Reshaping an antibody against an acidic face of a DUF5666 domain

The surface covered by this antibody was a patch of strands and loops rich in glutamate and aspartate, on a DUF5666 domain-containing protein from Myxococcota. All structures were computed, and the effect of each swap was inferred from how a model rated the interface, with nothing measured.

Target sequence: MGRRMRLVAASSLGLGFGFGVALVPAVAQQEKAPQGEMEVTGPVTNLSGTCPSLQFTIATQQVTTDANTEFDDGTCDAIVNGLAVEVEGMVGSDGVLAAEEVDLKVD

Starting antibody Fv, numbered sequentially along each chain: VH: QVQLQESGPGLVQPSQSLSITCTVSGFSLTDSGVHWVRQSPGKGLEWLGVITKSGTTHYNAAFISRLSISKDNSKSQVFFKMNSLQTNDTAIYFCVRRNVISTEDVYWGQGTLVTVSA VL: DVLMTQTPLSLPVSLGDQASISCRSSQTLLSSNGNSNLEWYLQKPGQSPKLLIYKASNRASGVPDRFSGSGSGTDFTLKISRVEAADLGVYYCFQKLNGIGTFGGGTKLEIK

Computed backbone of the complex, before any changes:
């Protein structure tokens, strides 16, 4: 069984009223996954490509999909920038997560 | 220590429904999906469907009109139901735990024989 | 639907022979990371199937190195360099494209 890590949104507000808002973004957080299985959750950014072959980023993690990718709770065409997804797959030596499953977190 | 155990009716008459329960241990159904496979003398292994950790189901197109898979995570049970059985549905039915990612971590139940005869 | 064509259906051998089993997919199984998501299983009489090879060429734990998988994309081969009695049974290839699985039709490895 491969090891799976969830994205953890790090949330720490630094400042109070009257001097602006210190926003702590929802950050995809990769725990150790040297050359194996990884799971990340977060909003899609920098989306490009044509289904089923997409490229996008979850925080700092680059993700690719292909015809082998399973899309759950929605279709590949429903993936847009800003959509929260959970991605599970294999990280190659280039640091790119090749998605074997994308679960669309539609609210 | 991962184990899967199928429990089914053994004998079913034609046109009736088949219900099989897969009871699992050594892993959580919220962390892994369970697949259903049958083996018949004429067709070897046939993949029937899957219920994923999130509860999404995917079915073999040949069975989608009569097959339903569901689960109860708290009971560690997966439920297989197939309607309108015919004699050619006689087979050994397996539940299988495997990851979405193709890895060596694949665990089969021992299988349960279902015989469909008048 | 992905079709998996497996040949031969029956492969009679003598112990010590090399055996070769072919599996062809109607659609490419090549993923963006360069792996082909093709598995090989052996089912011995009276037993549940056991995984031999995953991702086309990786041996599962405990599988002897006389078993080797090769191929990419649509054409795959399982080879057994020196068949032993314990290797007899039915071999299946398997794929899971987009959440839908398909087994090949099986190859029975049996003594001449």
């Amino acid at each position: 069984m491969g090891r799976r890590m969830r994205l953890v949104a790090a949330s720490s507000l630094g400042l109070g009223f009257g001097f602006g808002v210190a926003l702590v973004p929802a950050v995809a957080q990769q725990e150790k996954a040297p050359q194996g299985e990884m799971e990340v959750t977060g909003p899609v950014t920098n989306l490009s490509g044509t289904c089923p072959s997409l490229q996008f980023t979850i925080a700092t993690q680059q993700v690719t999909t292909d015809a082998n990718t399973e899309f759950d709770d929605g279709t590949c065409d429903a993936i847009v920038n800003g959509l929260a997804v959970e991605v599970e797959g294999m990280v190659g030596s280039d640091g790119v997560l090749a998605a074997e499953e994308v679960d669309l977190k539609v609210d | 220590q991962v184990q899967l155990q199928e429990s089914g009716p053994g004998l079913v008459q034609p046109s009736q429904s088949l219900s099989i329960t897969c009871t699992v241990s050594g892993f959580s159904l919220t962390d892994s999906g369970v697949h259903w496979v049958r083996q018949s003398p004429g067709k070897g292994l046939e993949w029937l469907g899957v219920i994923t950790k999130s509860g999404t189901t995917h079915y073999n197109a040949a069975f989608i009109s009569r097959l339903s898979i569901s689960k109860d995570n708290s009971k560690s049970q997966v439920f297989f139901k197939m309607n309108s059985l015919q004699t050619n549905d006689t087979a050994i039915y397996f539940c299988v735990r495997r990851n979405v990612i193709s890895t060596e971590d694949v665990y089969w139940g021992q299988g349960t024989l279902v015989t469909v005869s008048a | 639907d992905v079709l998996m064509t497996q040949t031969p259906l029956s492969l009679p051998v003598s112990l010590g022979d090399q055996a070769s089993i072919s599996c062809r997919s109607s659609q490419t199984l090549l993923s963006s990371n360069g792996n082909s998501n093709l598995e090989w299983y052996l089912q011995k009489p009276g037993q549940s199937p056991k995984l031999l090879i995953y991702k086309a060429s990786n041996r599962a734990s405990g599988v002897p190195d006389r078993f080797s998988g090769s191929g990419s994309g649509t054409d795959f081969t399982l080879k057994i360099s020196r068949v032993e009695a314990a290797d007899l049974g039915v071999y299946y290839c398997f794929q899971k494209l987009n959440g839908i699985g398909t087994f090949g039709g099986g190859t029975k490895l049996e003594i001449k």

At the start, heavy-chain CDR-H2 met target Asp72, Asp73 and nearby glutamates, while CDR-H3 lay against the strands bearing Glu88 and Glu100. The light-chain loops held the target from Thr64 to Glu70. This design served as the first lead.

With light-chain Ser31Leu and Lys55Asp applied, predicted binding fell sharply. Ser31 had grazed target Asp66 and Asn68, and Lys55 had brushed target Met90, but the variant could not be placed reliably. Adding a carboxylate near an acidic surface may have hurt, though the swaps were not separated.

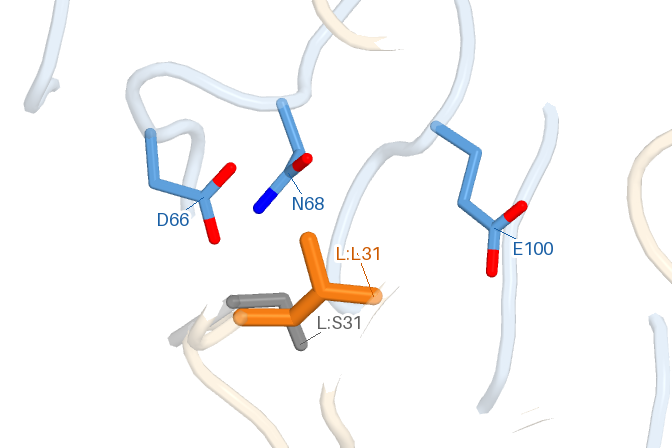
Light-chain Ser31Leu, laid onto the earlier pose near target Asp66, Asn68 and Glu100, with the old side chain gray, the new one orange and target residues blue. These views use one predicted model apiece and draw its polar contacts as dashes; the text goes by what most predictions agree on, which may be fewer bonds.

The heavy-chain Ser54Asn variant was predicted to bind about as strongly as the current lead, which stayed. Serine had only skimmed target Asp73 and Asp103, whereas asparagine hydrogen-bonded to Asp72 and Asp73. The pose shifted, and heavy-chain Lys53 traded salt bridges to target Glu39, Glu86 and Glu88 for one to Asp103, so gains and losses may have cancelled.

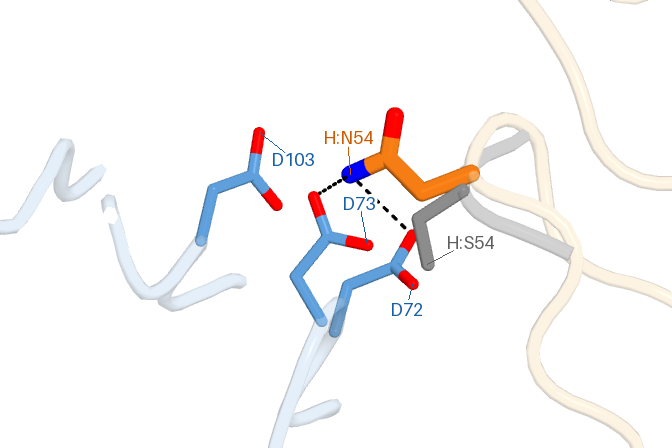
Heavy-chain Ser54Asn near target Asp72, Asp73 and Asp103, with the old binder laid onto the new pose.

Light-chain Gly99His greatly worsened modelled binding. The glycine had just reached target Glu70, and with histidine no dependable pose emerged. A bulky ring may not have fitted this part of CDR-L3.

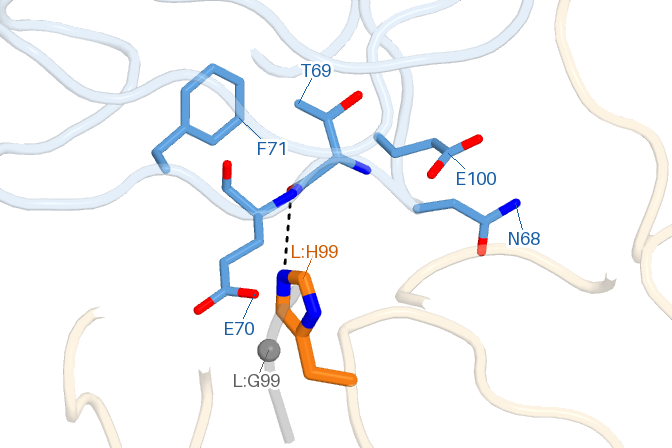
Light-chain Gly99His near target Asn68, Thr69 and Glu70.

With heavy-chain Lys53Leu and Val100Pro, binding was expected to be much reduced. Lys53 had paired with target glutamates, Val100 had rested against target Glu100 and Glu101, and the variant's placement was uncertain. Leucine cannot form salt bridges and proline constrains a loop, so either could have been responsible.

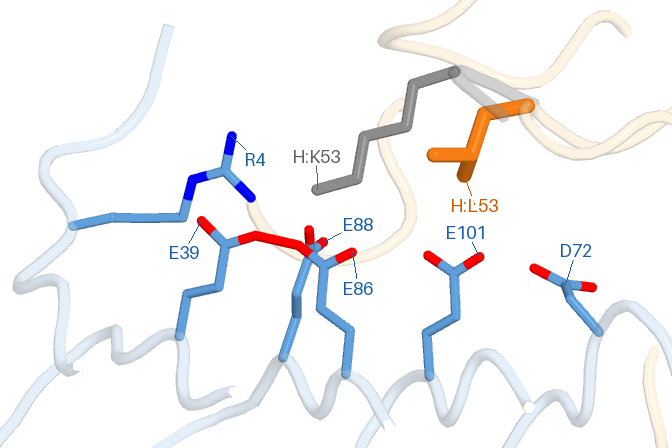
Heavy-chain Lys53Leu near target Glu39, Glu86 and Glu88.

The variant carrying heavy-chain Ile101Met and light-chain Ser32Asn was predicted to bind more strongly, and it became the current lead. Methionine kept isoleucine's contact with target Glu37, Glu88, Gly89 and Glu100, but lost Met90 and a backbone hydrogen bond to Glu100. Asn32 kept bonds to target Thr64 and Asp66, and its longer side chain reached the backbone of Thr65. The pose also shifted: heavy-chain Thr52 and Ser54 bonded to target Asp72, and heavy-chain Lys53 now paired with target Glu101 and Asp103. Neither swap could be credited alone.

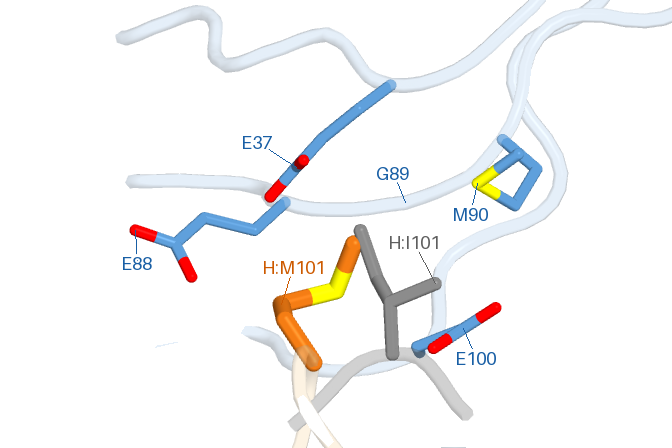
Heavy-chain Ile101Met near target Glu37, Glu88, Gly89, Met90 and Glu100.

Heavy-chain Lys53Gly with light-chain Leu30Gln lowered predicted binding steeply and left no trustworthy pose. Glycine removed the charge that had paired with target Glu101 and Asp103. Leu30 had bonded to target Asn68 through its backbone, which glutamine could in principle also do, making the lysine the likelier loss.

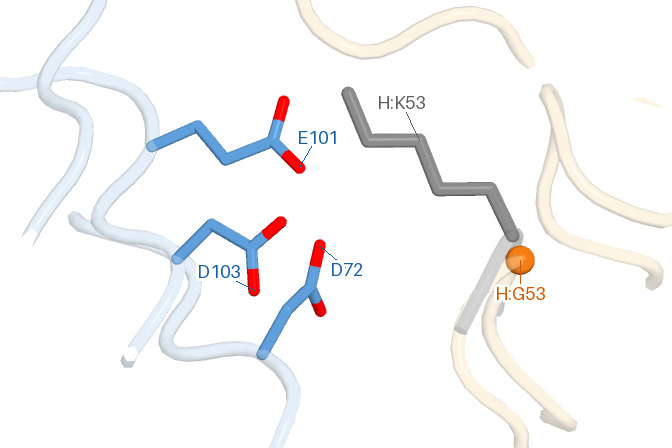
Heavy-chain Lys53Gly near target Asp72, Glu101 and Asp103.

With heavy-chain Ser54Arg and light-chain Asn37Arg, modelled binding was far weaker. Arg54 formed salt bridges with target Glu86 and Asp103, but gave up serine's side-chain bonds to Asp72 and Asp73 and approached target Lys105. Arg37 gained a salt bridge to target Glu100 and lost the hydrogen bond to Asn68. Added positive charge apparently did not replace short, well-aimed hydrogen bonds.

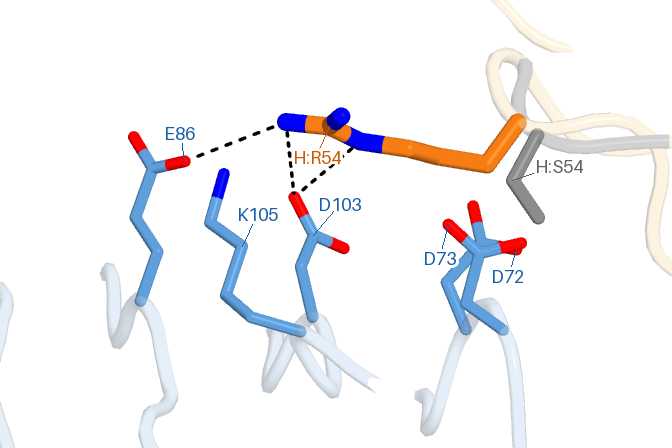
Heavy-chain Ser54Arg near target Asp72, Asp73, Glu86, Asp103 and Lys105.

The variant with heavy-chain Thr52Lys and light-chain Lys55Asn was predicted to bind much less strongly than the current lead. Lys52 replaced threonine's hydrogen bond to target Asp72 with salt bridges to Glu70, Asp72 and Glu101. Asn55 lost the salt bridge that lysine had made with target Glu100 in the lead. The pose moved, and heavy-chain Ser54 let go of target Asp72, suggesting that the long lysine disturbed CDR-H2.

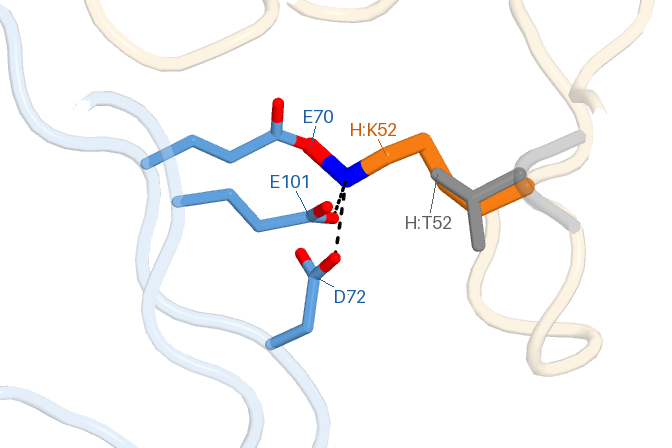
Heavy-chain Thr52Lys near target Glu70, Asp72 and Glu101, with the old binder laid onto the new pose.

Heavy-chain Ser54Ala with light-chain Leu29Asn greatly worsened computed binding, and the complex could not be modelled with confidence. Alanine lacked the hydroxyl that had bonded to target Asp72 and Asp73. Leu29 had bonded to target Asn68 through its backbone, and its side chain may have helped shape CDR-L1.

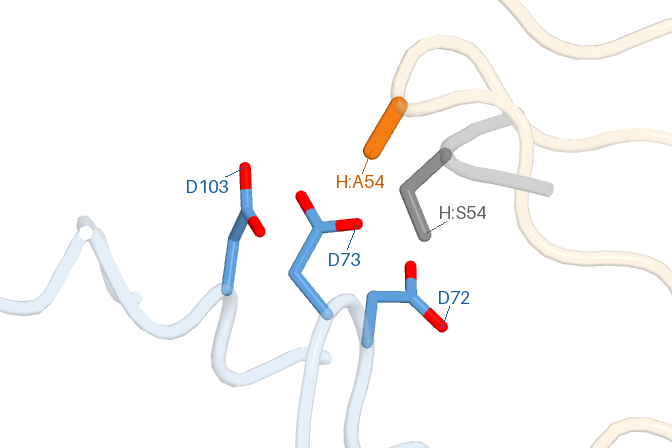
Heavy-chain Ser54Ala near target Asp72, Asp73 and Asp103.

With heavy-chain Val100Phe and light-chain Asn32Lys, expected binding dropped far below the current lead's. Val100 had nestled against target Glu70, Glu100 and Glu101, and Asn32 had bonded along target Thr64 to Asp66. No reliable pose remained, perhaps because the replacements were too large for these sites.

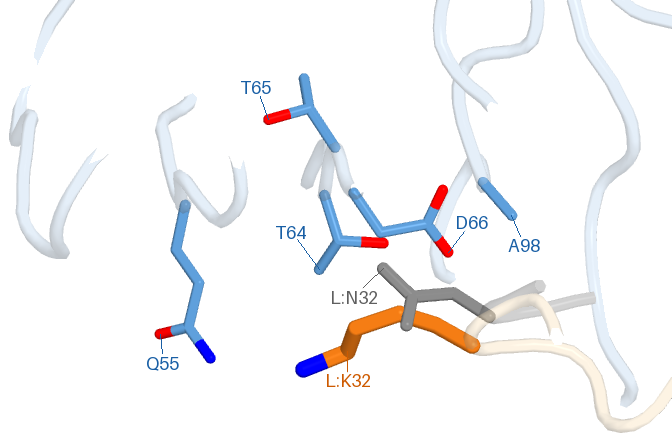
Light-chain Asn32Lys near target Thr64, Thr65 and Asp66.

The light-chain Gly99Ala variant was predicted to bind more strongly and became the current lead. Neither glycine nor alanine touched the target consistently here, so contacts did not explain the gain. A methyl group may have steadied CDR-L3 where histidine had been too large.

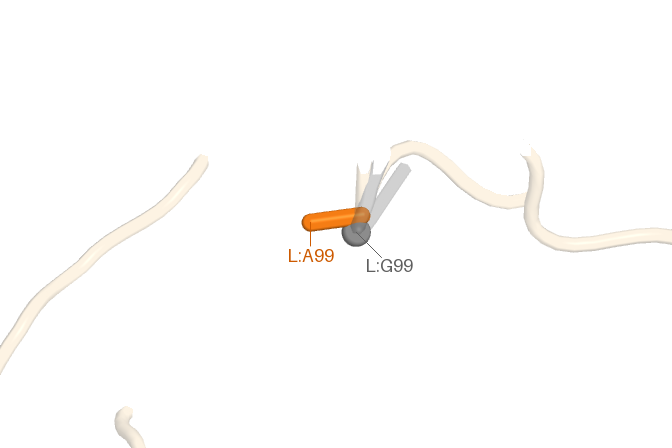
Light-chain Gly99Ala, with no target residue close enough to be drawn.

Heavy-chain Met101His with light-chain Asn32Leu weakened predicted binding severely. Histidine hydrogen-bonded to target Glu88 and Glu100 but lost methionine's contact with Glu37 and Gly89. Leucine stayed against target Asp66 and kept its backbone bond there, but could not bond to Thr64 or Thr65. Light-chain Leu30 also lost its bond to target Asn68, suggesting a loosened CDR-L1.

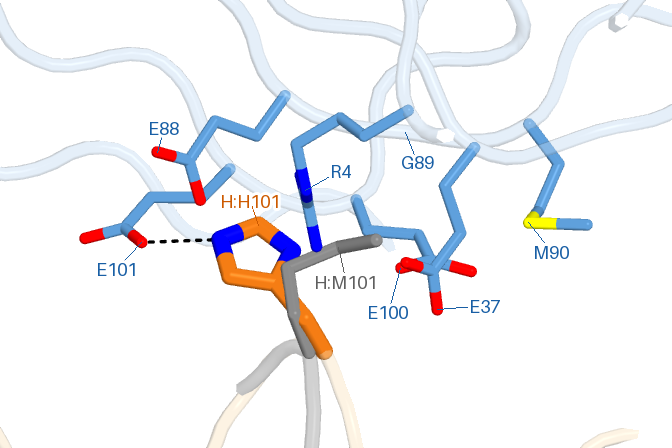
Heavy-chain Met101His near target Glu37, Glu88, Gly89 and Glu100.

With heavy-chain Thr52Lys and Val100His, modelled binding was reduced. Lys52 bonded to the backbone of target Phe71 in place of Asp72, and His100 bonded to target Glu101 but left Glu100. Heavy-chain Thr56 lost its bond to target Asp72, and heavy-chain Met101 lifted off target Gly89. The larger side chains seemed to unseat their neighbours.

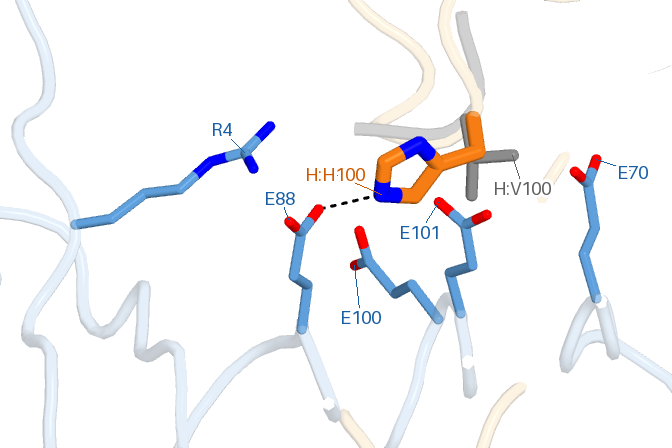
Heavy-chain Val100His near target Glu70, Glu100 and Glu101.

The heavy-chain Met101Arg variant was predicted to bind about as well as the current lead, and was not kept. Arginine made salt bridges with target Glu37 and Glu88, but lost contact with Gly89 and Glu100 and came close to target Arg4. Repulsion and lost packing plausibly offset the attraction.

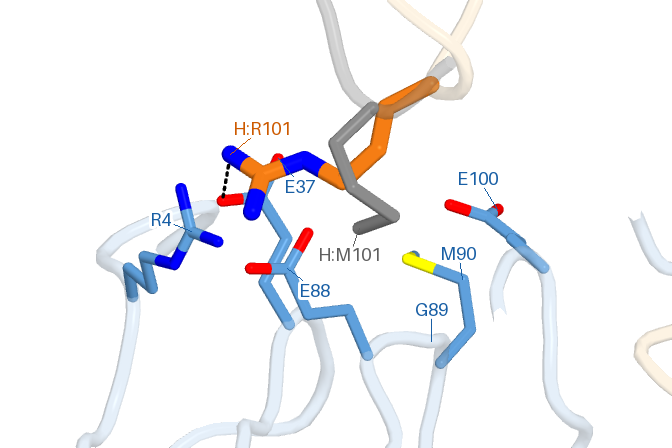
Heavy-chain Met101Arg near target Arg4, Glu37 and Glu88.

Heavy-chain Lys53Gln with light-chain Leu30Ser cut predicted binding drastically, leaving the pose unresolved. Glutamine is long and polar, but has no charge to pair with target Glu101 and Asp103. Leu30, whose backbone had held target Asn68, changed too, so the lysine's role remained an inference.

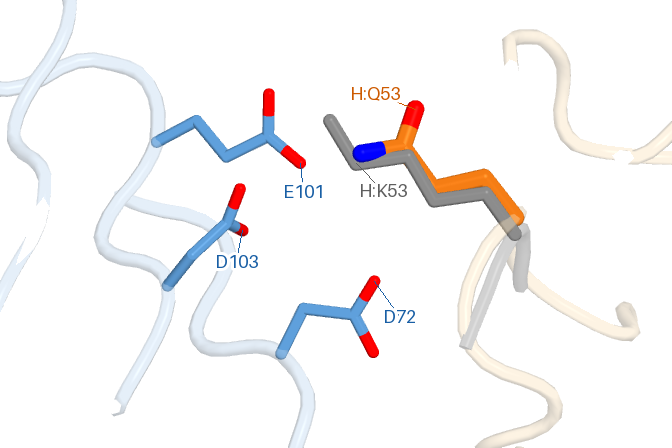
Heavy-chain Lys53Gln, laid onto the earlier pose near target Asp72, Glu101 and Asp103.

With light-chain Asn32Val and Asn98Thr, computed binding was far poorer, and no convincing pose appeared. Valine lacked the amide that had bonded to target Thr64 and Thr65. Asn98 had met target Ala67 backbone to backbone, a geometry that branched threonine may have strained.

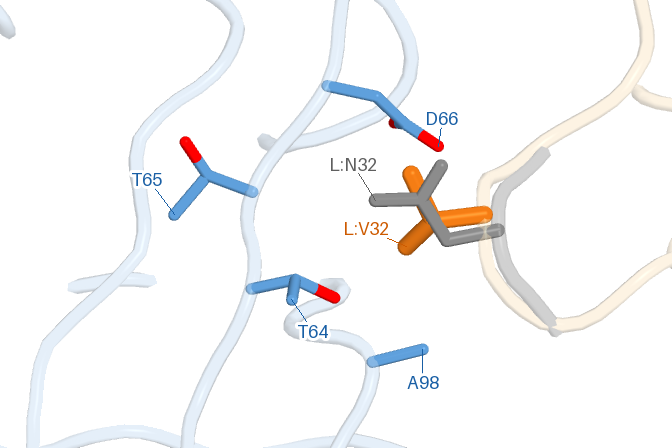
Light-chain Asn32Val, laid onto the earlier pose near target Thr64, Thr65 and Asp66.

The variant with heavy-chain Ser54Asn and Ser102Tyr was predicted to bind more strongly and became the current lead. Asn54 added a backbone bond to target Asp72 and lay against both Asp72 and Asp73. Ser102 had made no lasting contact, whereas tyrosine leaned on target Glu37 and hydrogen-bonded to it and to the backbone of Arg4. Ser54Asn had been neutral earlier, which hints at the tyrosine, but that was in a different background.

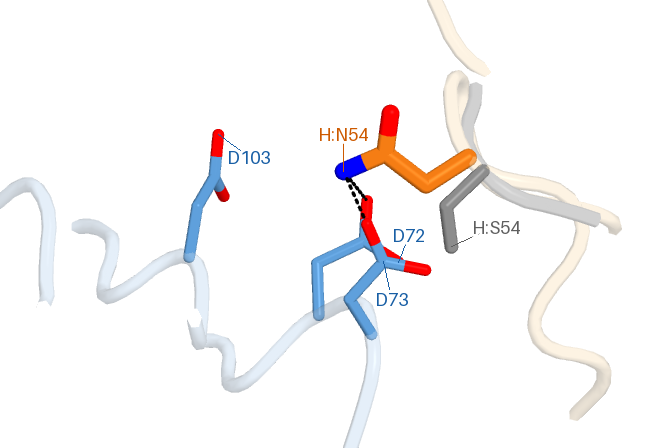
Heavy-chain Ser54Asn near target Asp72, Asp73 and Asp103.

This was the best design overall, carrying heavy-chain Ser54Asn, Ile101Met and Ser102Tyr with light-chain Ser32Asn and Gly99Ala. Its interface was modelled confidently, and its predicted binding was far better than the starting antibody's.

Final sequence: VH: QVQLQESGPGLVQPSQSLSITCTVSGFSLTDSGVHWVRQSPGKGLEWLGVITKNGTTHYNAAFISRLSISKDNSKSQVFFKMNSLQTNDTAIYFCVRRNVMYTEDVYWGQGTLVTVSA VL: DVLMTQTPLSLPVSLGDQASISCRSSQTLLSNNGNSNLEWYLQKPGQSPKLLIYKASNRASGVPDRFSGSGSGTDFTLKISRVEAADLGVYYCFQKLNAIGTFGGGTKLEIK

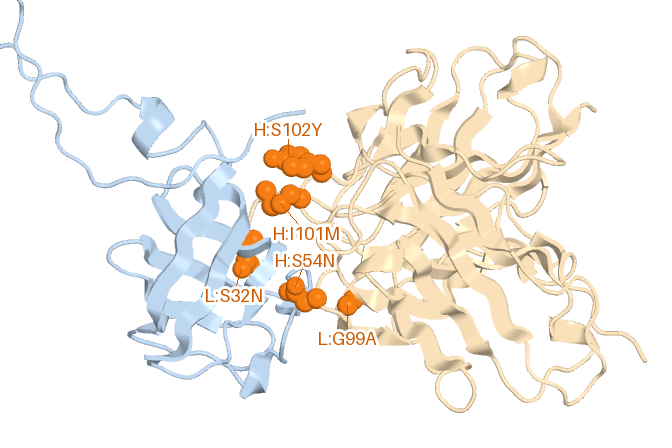
The final complex, with the target pale blue, the antibody pale orange and side chains that differ from the start as orange spheres.

Against this target, the predictions favored compact hydrogen-bonding side chains at heavy-chain 52, 54 and 56 around target Asp72 and Asp73, and asparagines at light-chain 32 and 37 along target Thr64 to Asn68. Heavy-chain Lys53 and light-chain Lys96 supplied positive charge for target Glu101, Asp103 and Glu70. In CDR-H3 the preferred set was a small valine at 100, a flexible methionine at 101 and a tyrosine at 102 reaching target Glu37, while light-chain 99 did best with alanine.

The predictions disfavored bulk at light-chain 99 and, with the caveat that these swaps came in pairs, removing heavy-chain Lys53, enlarging heavy-chain 52 or 100, putting hydrophobic residues or lysine at light-chain 32, and replacing light-chain Leu29 or Leu30. Although the surface was acidic, no variant with an added lysine or arginine improved predicted binding.